Shaping a minibinder against a diguanylate cyclase

The starting design was a helical minibinder of 79 residues, set against a diguanylate cyclase from Planctomycetia.

Target sequence: MIDPASLDHAIAAHAKWKFRLREAINTGQSEWTVEKVRPDDQCEFGKWLNSLPLPDRMRKEWREVKVLHAGFHAAAADVLASALAGRQSEAAAAIAPGGAFADVSTKLVRLITEWKKTAAGPQAR

Starting design: SEFEDIENMSFEEALAMAILYFDDGGEKYRKALRVLENWIERRAERARRTGDPDEIDELEADEEFLRALLNAYERRRAQ

Predicted structure:
Amino acid sequence: MIDPASLDHAIAAHAKWKFRLREAINTGQSEWTVEKVRPDDQCEFGKWLNSLPLPDRMRKEWREVKVLHAGFHAAAADVLASALAGRQSEAAAAIAPGGAFADVSTKLVRLITEWKKTAAGPQAR
Amino acid sequence: SEFEDIENMSFEEALAMAILYFDDGGEKYRKALRVLENWIERRAERARRTGDPDEIDELEADEEFLRALLNAYERRRAQ
């Protein structure tokens, strides 16, 4: 059974990355490294996704979130790499409306939110 | 809609909405801030009644984040 609290935690944690990346853009520094951000299976949510029983991992919701979550980590890592290399304009464009990070981060949060509704909704079907 | 009822969002959903729509502004952002302020007020009242130090610490960390959002929004409006 999918725990709604786990999905809520993931929603907040991944949304907050926007401001962590903005801080890295502004300062050229971060407490995170590109190497640690890029893998999608080292964060708490990634580990939780991989820990779910096979029936859950076979569902459409899991598969879509898994793919988009990997895309999120790739986009976040790219922004961080640009920020740490001093390419502030490129990194800022990625987190601005219409940028690659903004797009994937909004889609991921939306998809996790929809999964939460499906997991909490009527099971009658 | 993407979110069924902004007024009924969890704290985490409202926080995410405020962050994601921060640069766009508009109605979604403003409603998310209002929901967050209501959640913060309710959670602060509960923390005062119970005195749970873990709940207080967690709330303070999230309040710093929210305060920064509100300050930036007010600055944009004033210009």

The binder lay mainly on its first helix, with help from its third. Its I19, F22, F65 and L69 gathered around the target's F19, while its E13 and D23 formed salt bridges with the target's K116 and K18. Nothing was measured in a lab: all structures and outcomes came from a prediction model. Each trial made substitutions in the running best, initially this design, and was compared with it.

Trial 1. S10A removed a loop hydroxyl that hydrogen-bonded to the target's D8, and F22Y added one to a first-helix ring resting on the target's F19. The calculation disfavored the pair. No reliable pose emerged, perhaps because a polar anchor was lost or a nonpolar contact disturbed.

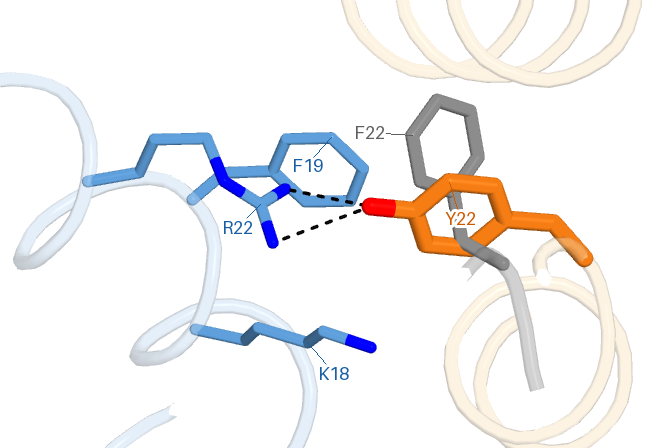
F22Y near the target's K18, F19 and R22, with the old side chain gray, the new one orange and target residues blue. These views use one predicted model apiece and draw its polar contacts as dashes; a bond that most other predictions lack is treated as absent in the text.

Trial 2. E12Q neutralized a first-helix glutamate lying against the target's A12 and like-charged D8, while A16Q lengthened a residue that grazed the target's I11, A15 and V109. By the model, binding became far less likely. The binder had no dependable placement, and crowding at position 16 may have outweighed any relief of repulsion.

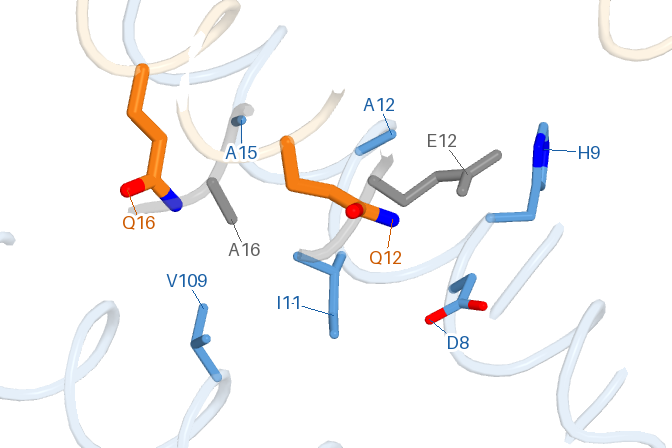
E12Q and A16Q near the target's D8, I11, A12, A15 and V109.

Trial 3. A16I put a branched side chain in that same spot, and Y21N replaced a first-helix ring with no steady target contact. This variant was strongly disfavored by the calculation and could not be placed with confidence. Position 16 may have lacked room, though losing the ring could also have mattered.

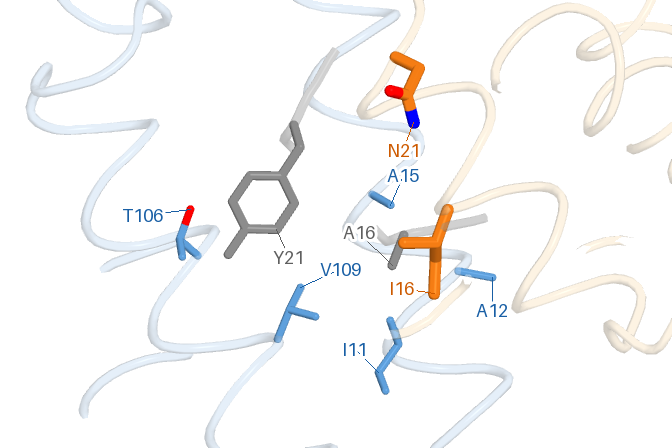
A16I and Y21N with the target's I11, A15, T106 and V109.

Trial 4. S1Q and E2D altered the binder's free N-terminal loop. I19V shortened a residue touching the target's A15, K16, K18 and F19, and D24Y replaced one skimming its P97. The model found binding about as likely as before. The binder's D2 paired with the target's R110 and its Y24 leaned on P97, but its V19 kept only K18. Gains and losses may have cancelled, and the starting design stayed.

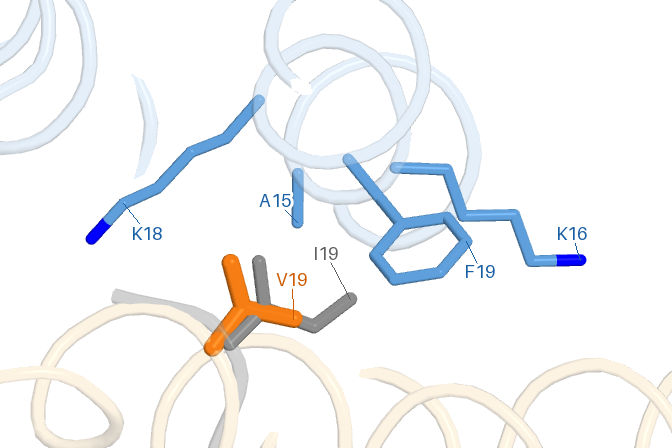
I19V beside the target's A15, K16, K18 and F19.

Trial 5. F3Y changed a loop residue without a steady partner, and E12I replaced the glutamate beside the target's D8 and A12. The result was much less likely to bind, by the model. No trustworthy pose formed; a branched, nonpolar group may have fitted poorly against the target's aspartate.

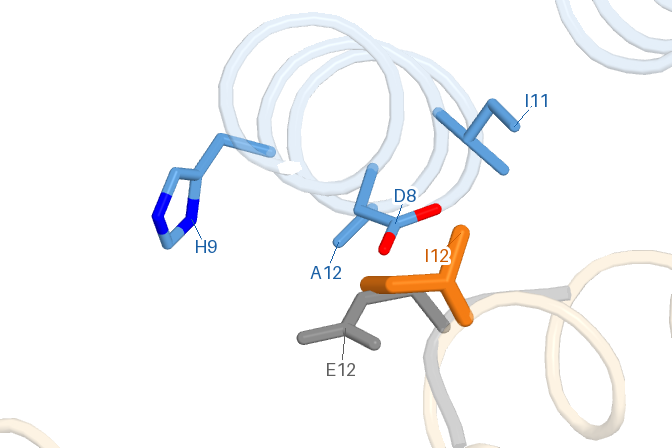
E12I facing the target's D8, H9, I11 and A12.

Trial 6. E12M and A16M put methionines where the first helix met the target's D8, A12 and A15. E13I removed the bridge to the target's K116, and Y21A trimmed the non-contacting ring. The calculation heavily disfavored the set. With no firm pose, added bulk and the lost bridge were both plausible causes.

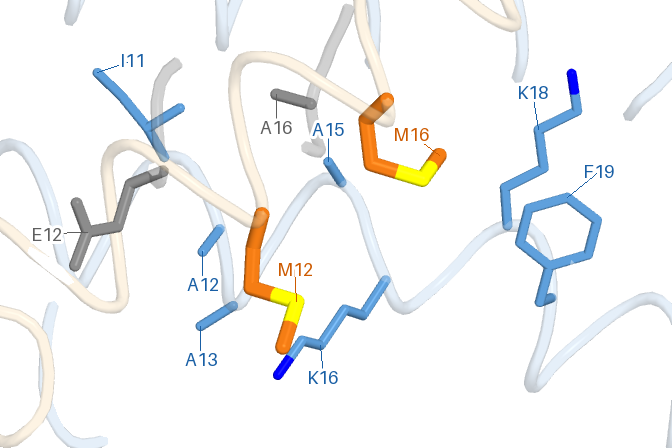
E12M and A16M, laid onto the earlier design's pose, near the target's I11, A12, A15 and K16.

Trial 7. Y21F took the hydroxyl off that ring, and D24Q replaced the aspartate brushing the target's P97. The calculation was essentially indifferent. The binder's Q24 settled against P97 and its F21 still had no partner, suggesting tolerance at this edge. Neither substitution was kept.

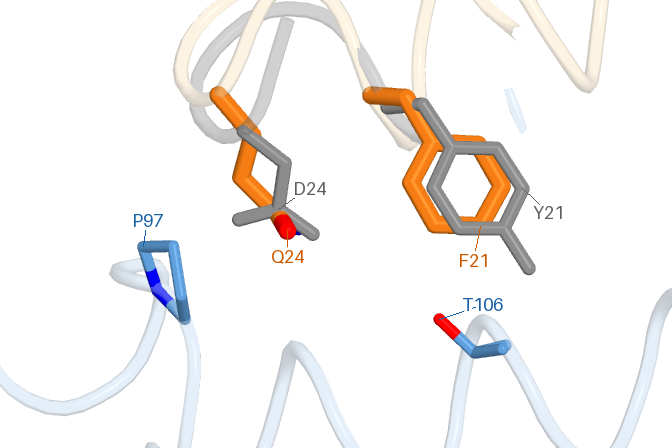
D24Q and Y21F with the target's P97 and T106.

Trial 8. E12G removed the side chain next to the target's D8 and A12, and A68R lengthened a third-helix residue that had no steady contact. By the model, this design was more likely to bind, and it became the running best. The binder's G12 backbone hydrogen-bonded to the target's D8, its S10 reached K116, and its R68 lay against the target's F19, although its I19 lost several contacts. Less repulsion, a closer approach and extra cover for the target's ring could all have contributed.

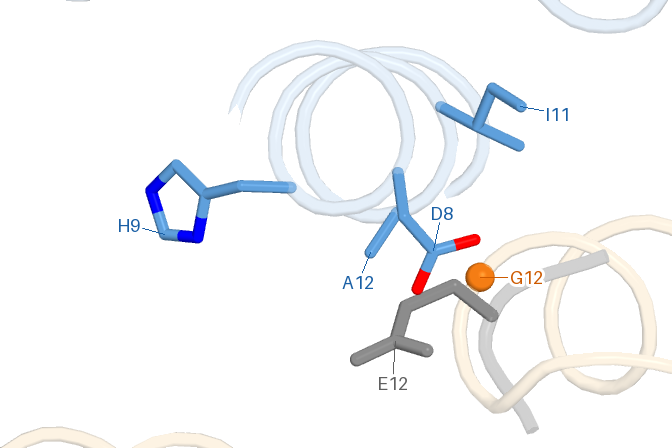
E12G beside the target's D8, H9, I11 and A12.

Trial 9. E13M replaced the glutamate that bridged to the target's K116, and I19E put a charge on the residue touching its A15 and K18. Binding became far less likely, by the model. The binder's M13 met the target's V109 and T113, and its E19 paired with R22, but the hydrogen bonds from its S10 to K116 and its G12 to D8 vanished. The new contacts apparently could not repay those losses and the broken bridge.

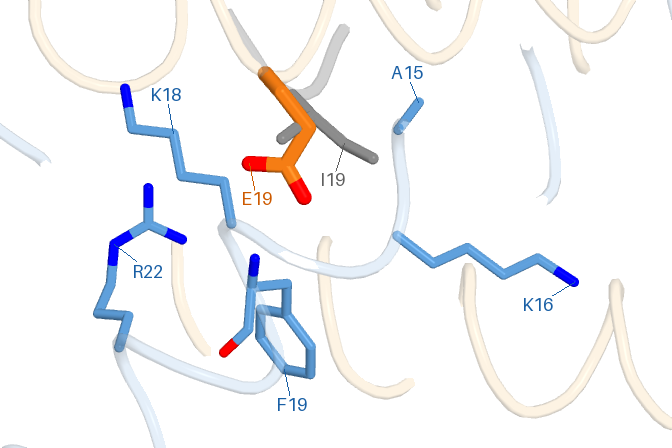
E13M's companion I19E, with the target's A15, K18, F19 and R22.

Trial 10. G12N restored a side chain where the backbone bonded to the target's D8, and I19M replaced the isoleucine on its A15 and K18. The calculation disfavored this version. The binder's N12 hydrogen-bonded to D8 and its M19 touched the target's A15 and F19, yet neighboring contacts with the target's A12, T113 and K116 were lost. Even a well-paired side chain may have nudged the helix away.

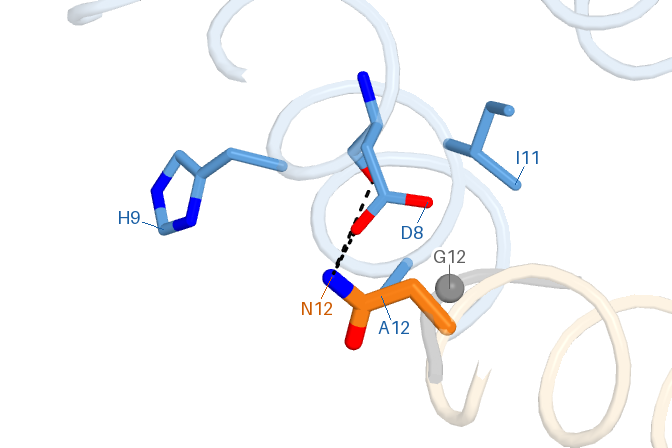
G12N against the target's D8, H9, I11 and A12.

Trial 11. In the first helix, L20N replaced a leucine grazing the target's K18, and F22L a ring now resting on its R22. D24L and the loop substitution D52S changed residues with no steady contact. The model rated the design more likely to bind, and all four were carried into the new running best. The binder's N20 hydrogen-bonded to the target's K18, its L22 and I19 both touched F19, and its R75 bridged to E23. A polar partner for the lysine and a snugger fit around the ring were plausible reasons, though no substitution was isolated.

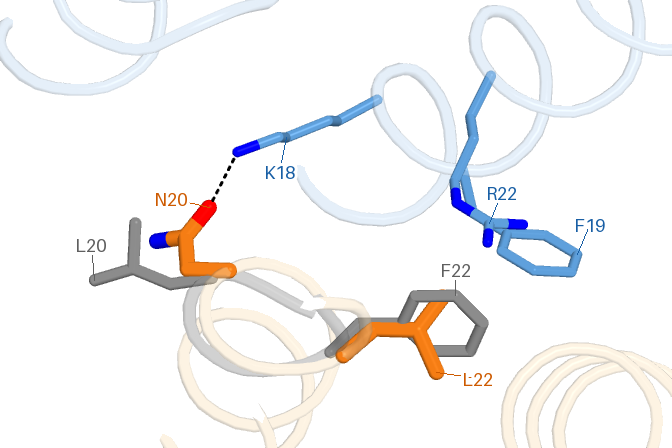
F22L and L20N with the target's K18, F19 and R22.

Trial 12. E2D altered the free loop. In the third helix, F65Y and R68A changed residues covering the target's F19, the former also touching K16, and R75H replaced the partner of the target's E23. The combination was sharply disfavored by the calculation. No credible pose remained, possibly because several third-helix supports were disturbed at once.

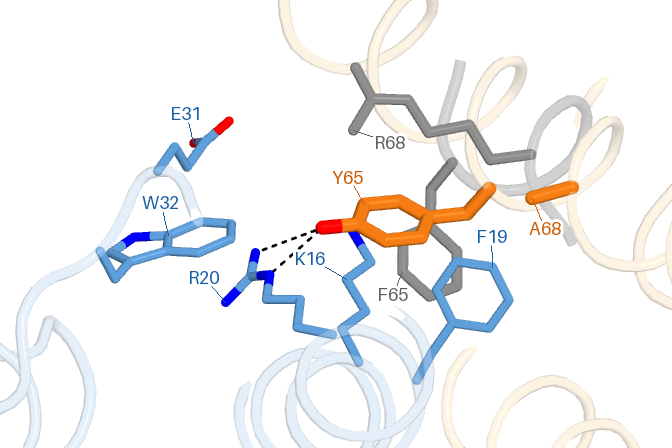
F65Y and R68A near the target's K16, F19, R20, E31 and W32.

Trial 13. E2Y changed the free loop, G12L added bulk beside the target's D8, N20D charged the partner of its K18, and F65Y again altered the ring on its K16 and F19. The model judged binding much less likely and found no convincing placement. Crowding at position 12 or the hydroxyl at 65 would each fit earlier trials.

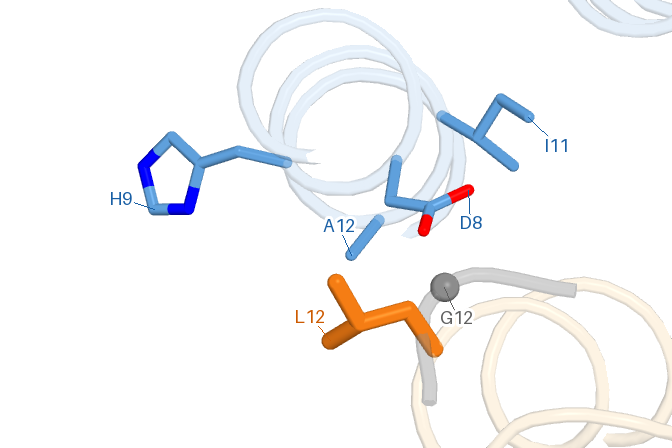
G12L next to the target's D8, H9, I11 and A12.

Trial 14. E13D and R75K changed the partners of the target's K116 and E23. L22Y and F65L changed two residues flanking its F19. By the model, the variant was less likely to bind. The binder's D13 kept its bridge but sat near the target's like-charged D8, and its K75 lost E23, which its R68 picked up. The binder's Y22 and L65 held their contacts while its I19 and A72 slipped off F19, suggesting looser packing.

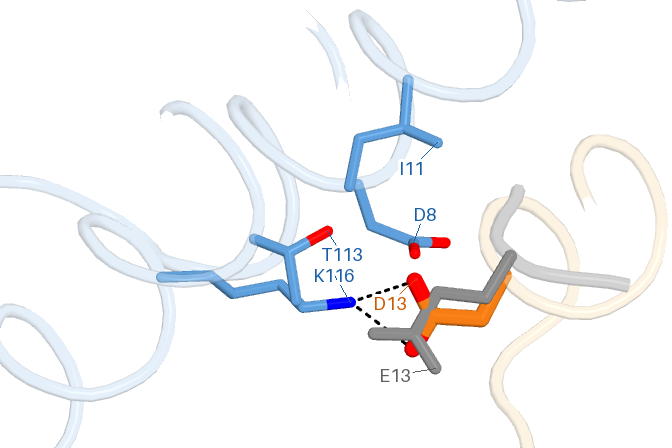
E13D among the target's D8, I11, T113 and K116.

Trial 15. In the third helix, A61S changed a residue without steady contact, and D62N neutralized the aspartate paired with the target's K16. The calculation disfavored them. The binder's N62 kept a hydrogen bond to K16 and its S61 grazed that lysine, but its E58 lost a hydrogen bond to the target's H9. Giving up the charge pair probably contributed.

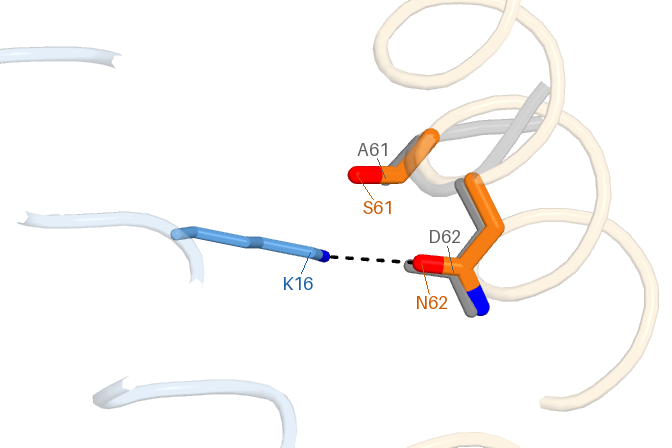
D62N and A61S beside the target's K16.

Trial 16. Y21A and A61S changed two helical residues, neither in steady touch with the target. Binding was far less likely, by the model, and the pose became uncertain. Interface contacts did not explain this; the binder's own fold may have suffered.

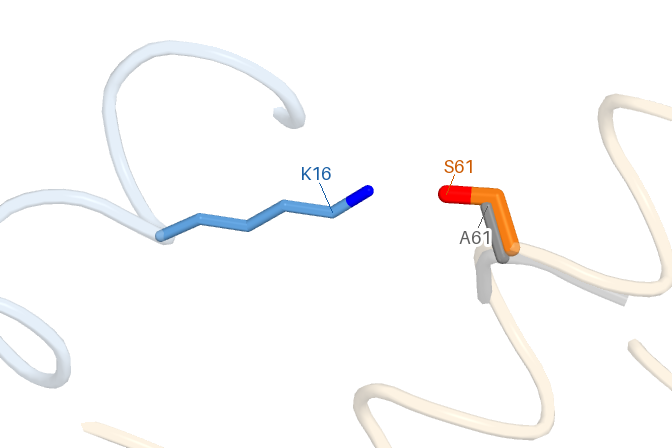
A61S near the target's K16.

Trial 17. T50S changed a second-helix residue with no target partner, and R76V a third-helix residue brushing the target's R22. The model saw no real change in the likelihood of binding. Contacts stayed as they were, as might be expected at the periphery, and neither substitution was kept.

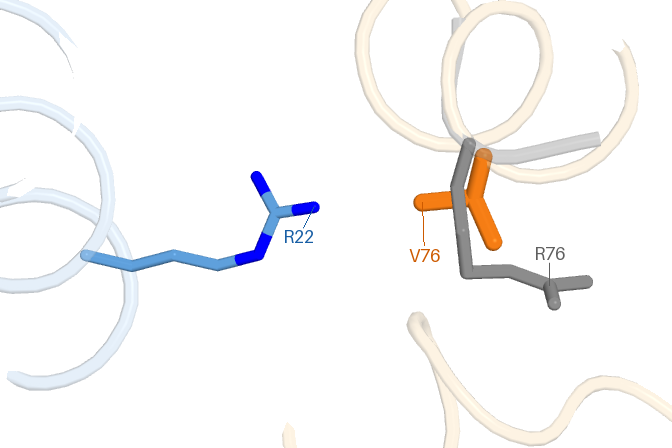
R76V near the target's R22.

Trial 18. E58D shortened the partner of the target's H9, and R75E reversed the charge facing its E23. A61S and Y73F changed third-helix residues without steady contacts. The calculation strongly disfavored the result. The binder's D58 and E75 both lost their partners, probably through shorter reach and charge repulsion, respectively.

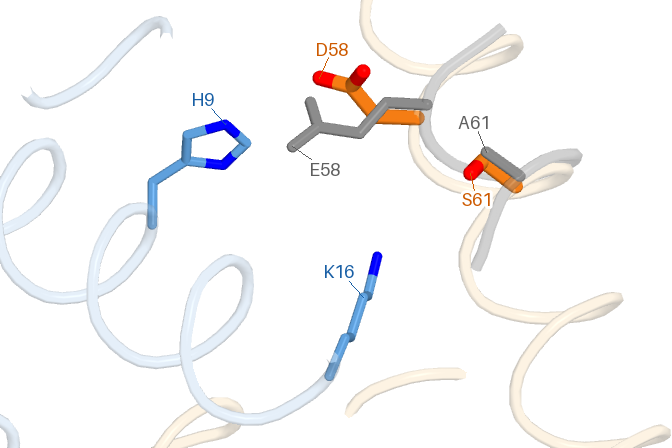
E58D and A61S with the target's H9 and K16.

The overall best came from trial 11 and carried E12G, L20N, F22L, D24L, D52S and A68R. By the model, it was far more likely to bind than the start, with a confidently predicted interface.

Final design: SEFEDIENMSFGEALAMAINYLDLGGEKYRKALRVLENWIERRAERARRTGSPDEIDELEADEEFLRRLLNAYERRRAQ

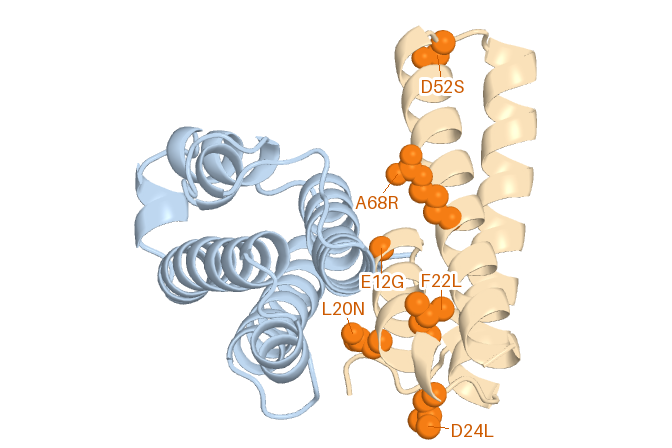
The final complex, with the target pale blue, the binder pale orange and side chains that differ from the start as orange spheres.

What did this target want? Substitutions always came in groups, so the lessons were inferences. The predictions favored enclosing the target's F19 with the binder's I19, L22, F65, A72 and R68, whose long stem offered nonpolar surface. Near the target's D8, they favored glycine at binder position 12, serine at 10 and a small alanine at 16. Around that core, they favored matched polar partners: binder E13 for target K116, N20 for K18, D23 for R22, E58 for H9, D62 for K16 and R75 for E23.

The predictions went against variants with bulk at binder positions 12 or 16, an acid at 19, tyrosine at 22 or 65, serine at 61, or no ring at 21. They also went against those that shortened, neutralized or reversed the charged partners, even when new contacts appeared elsewhere.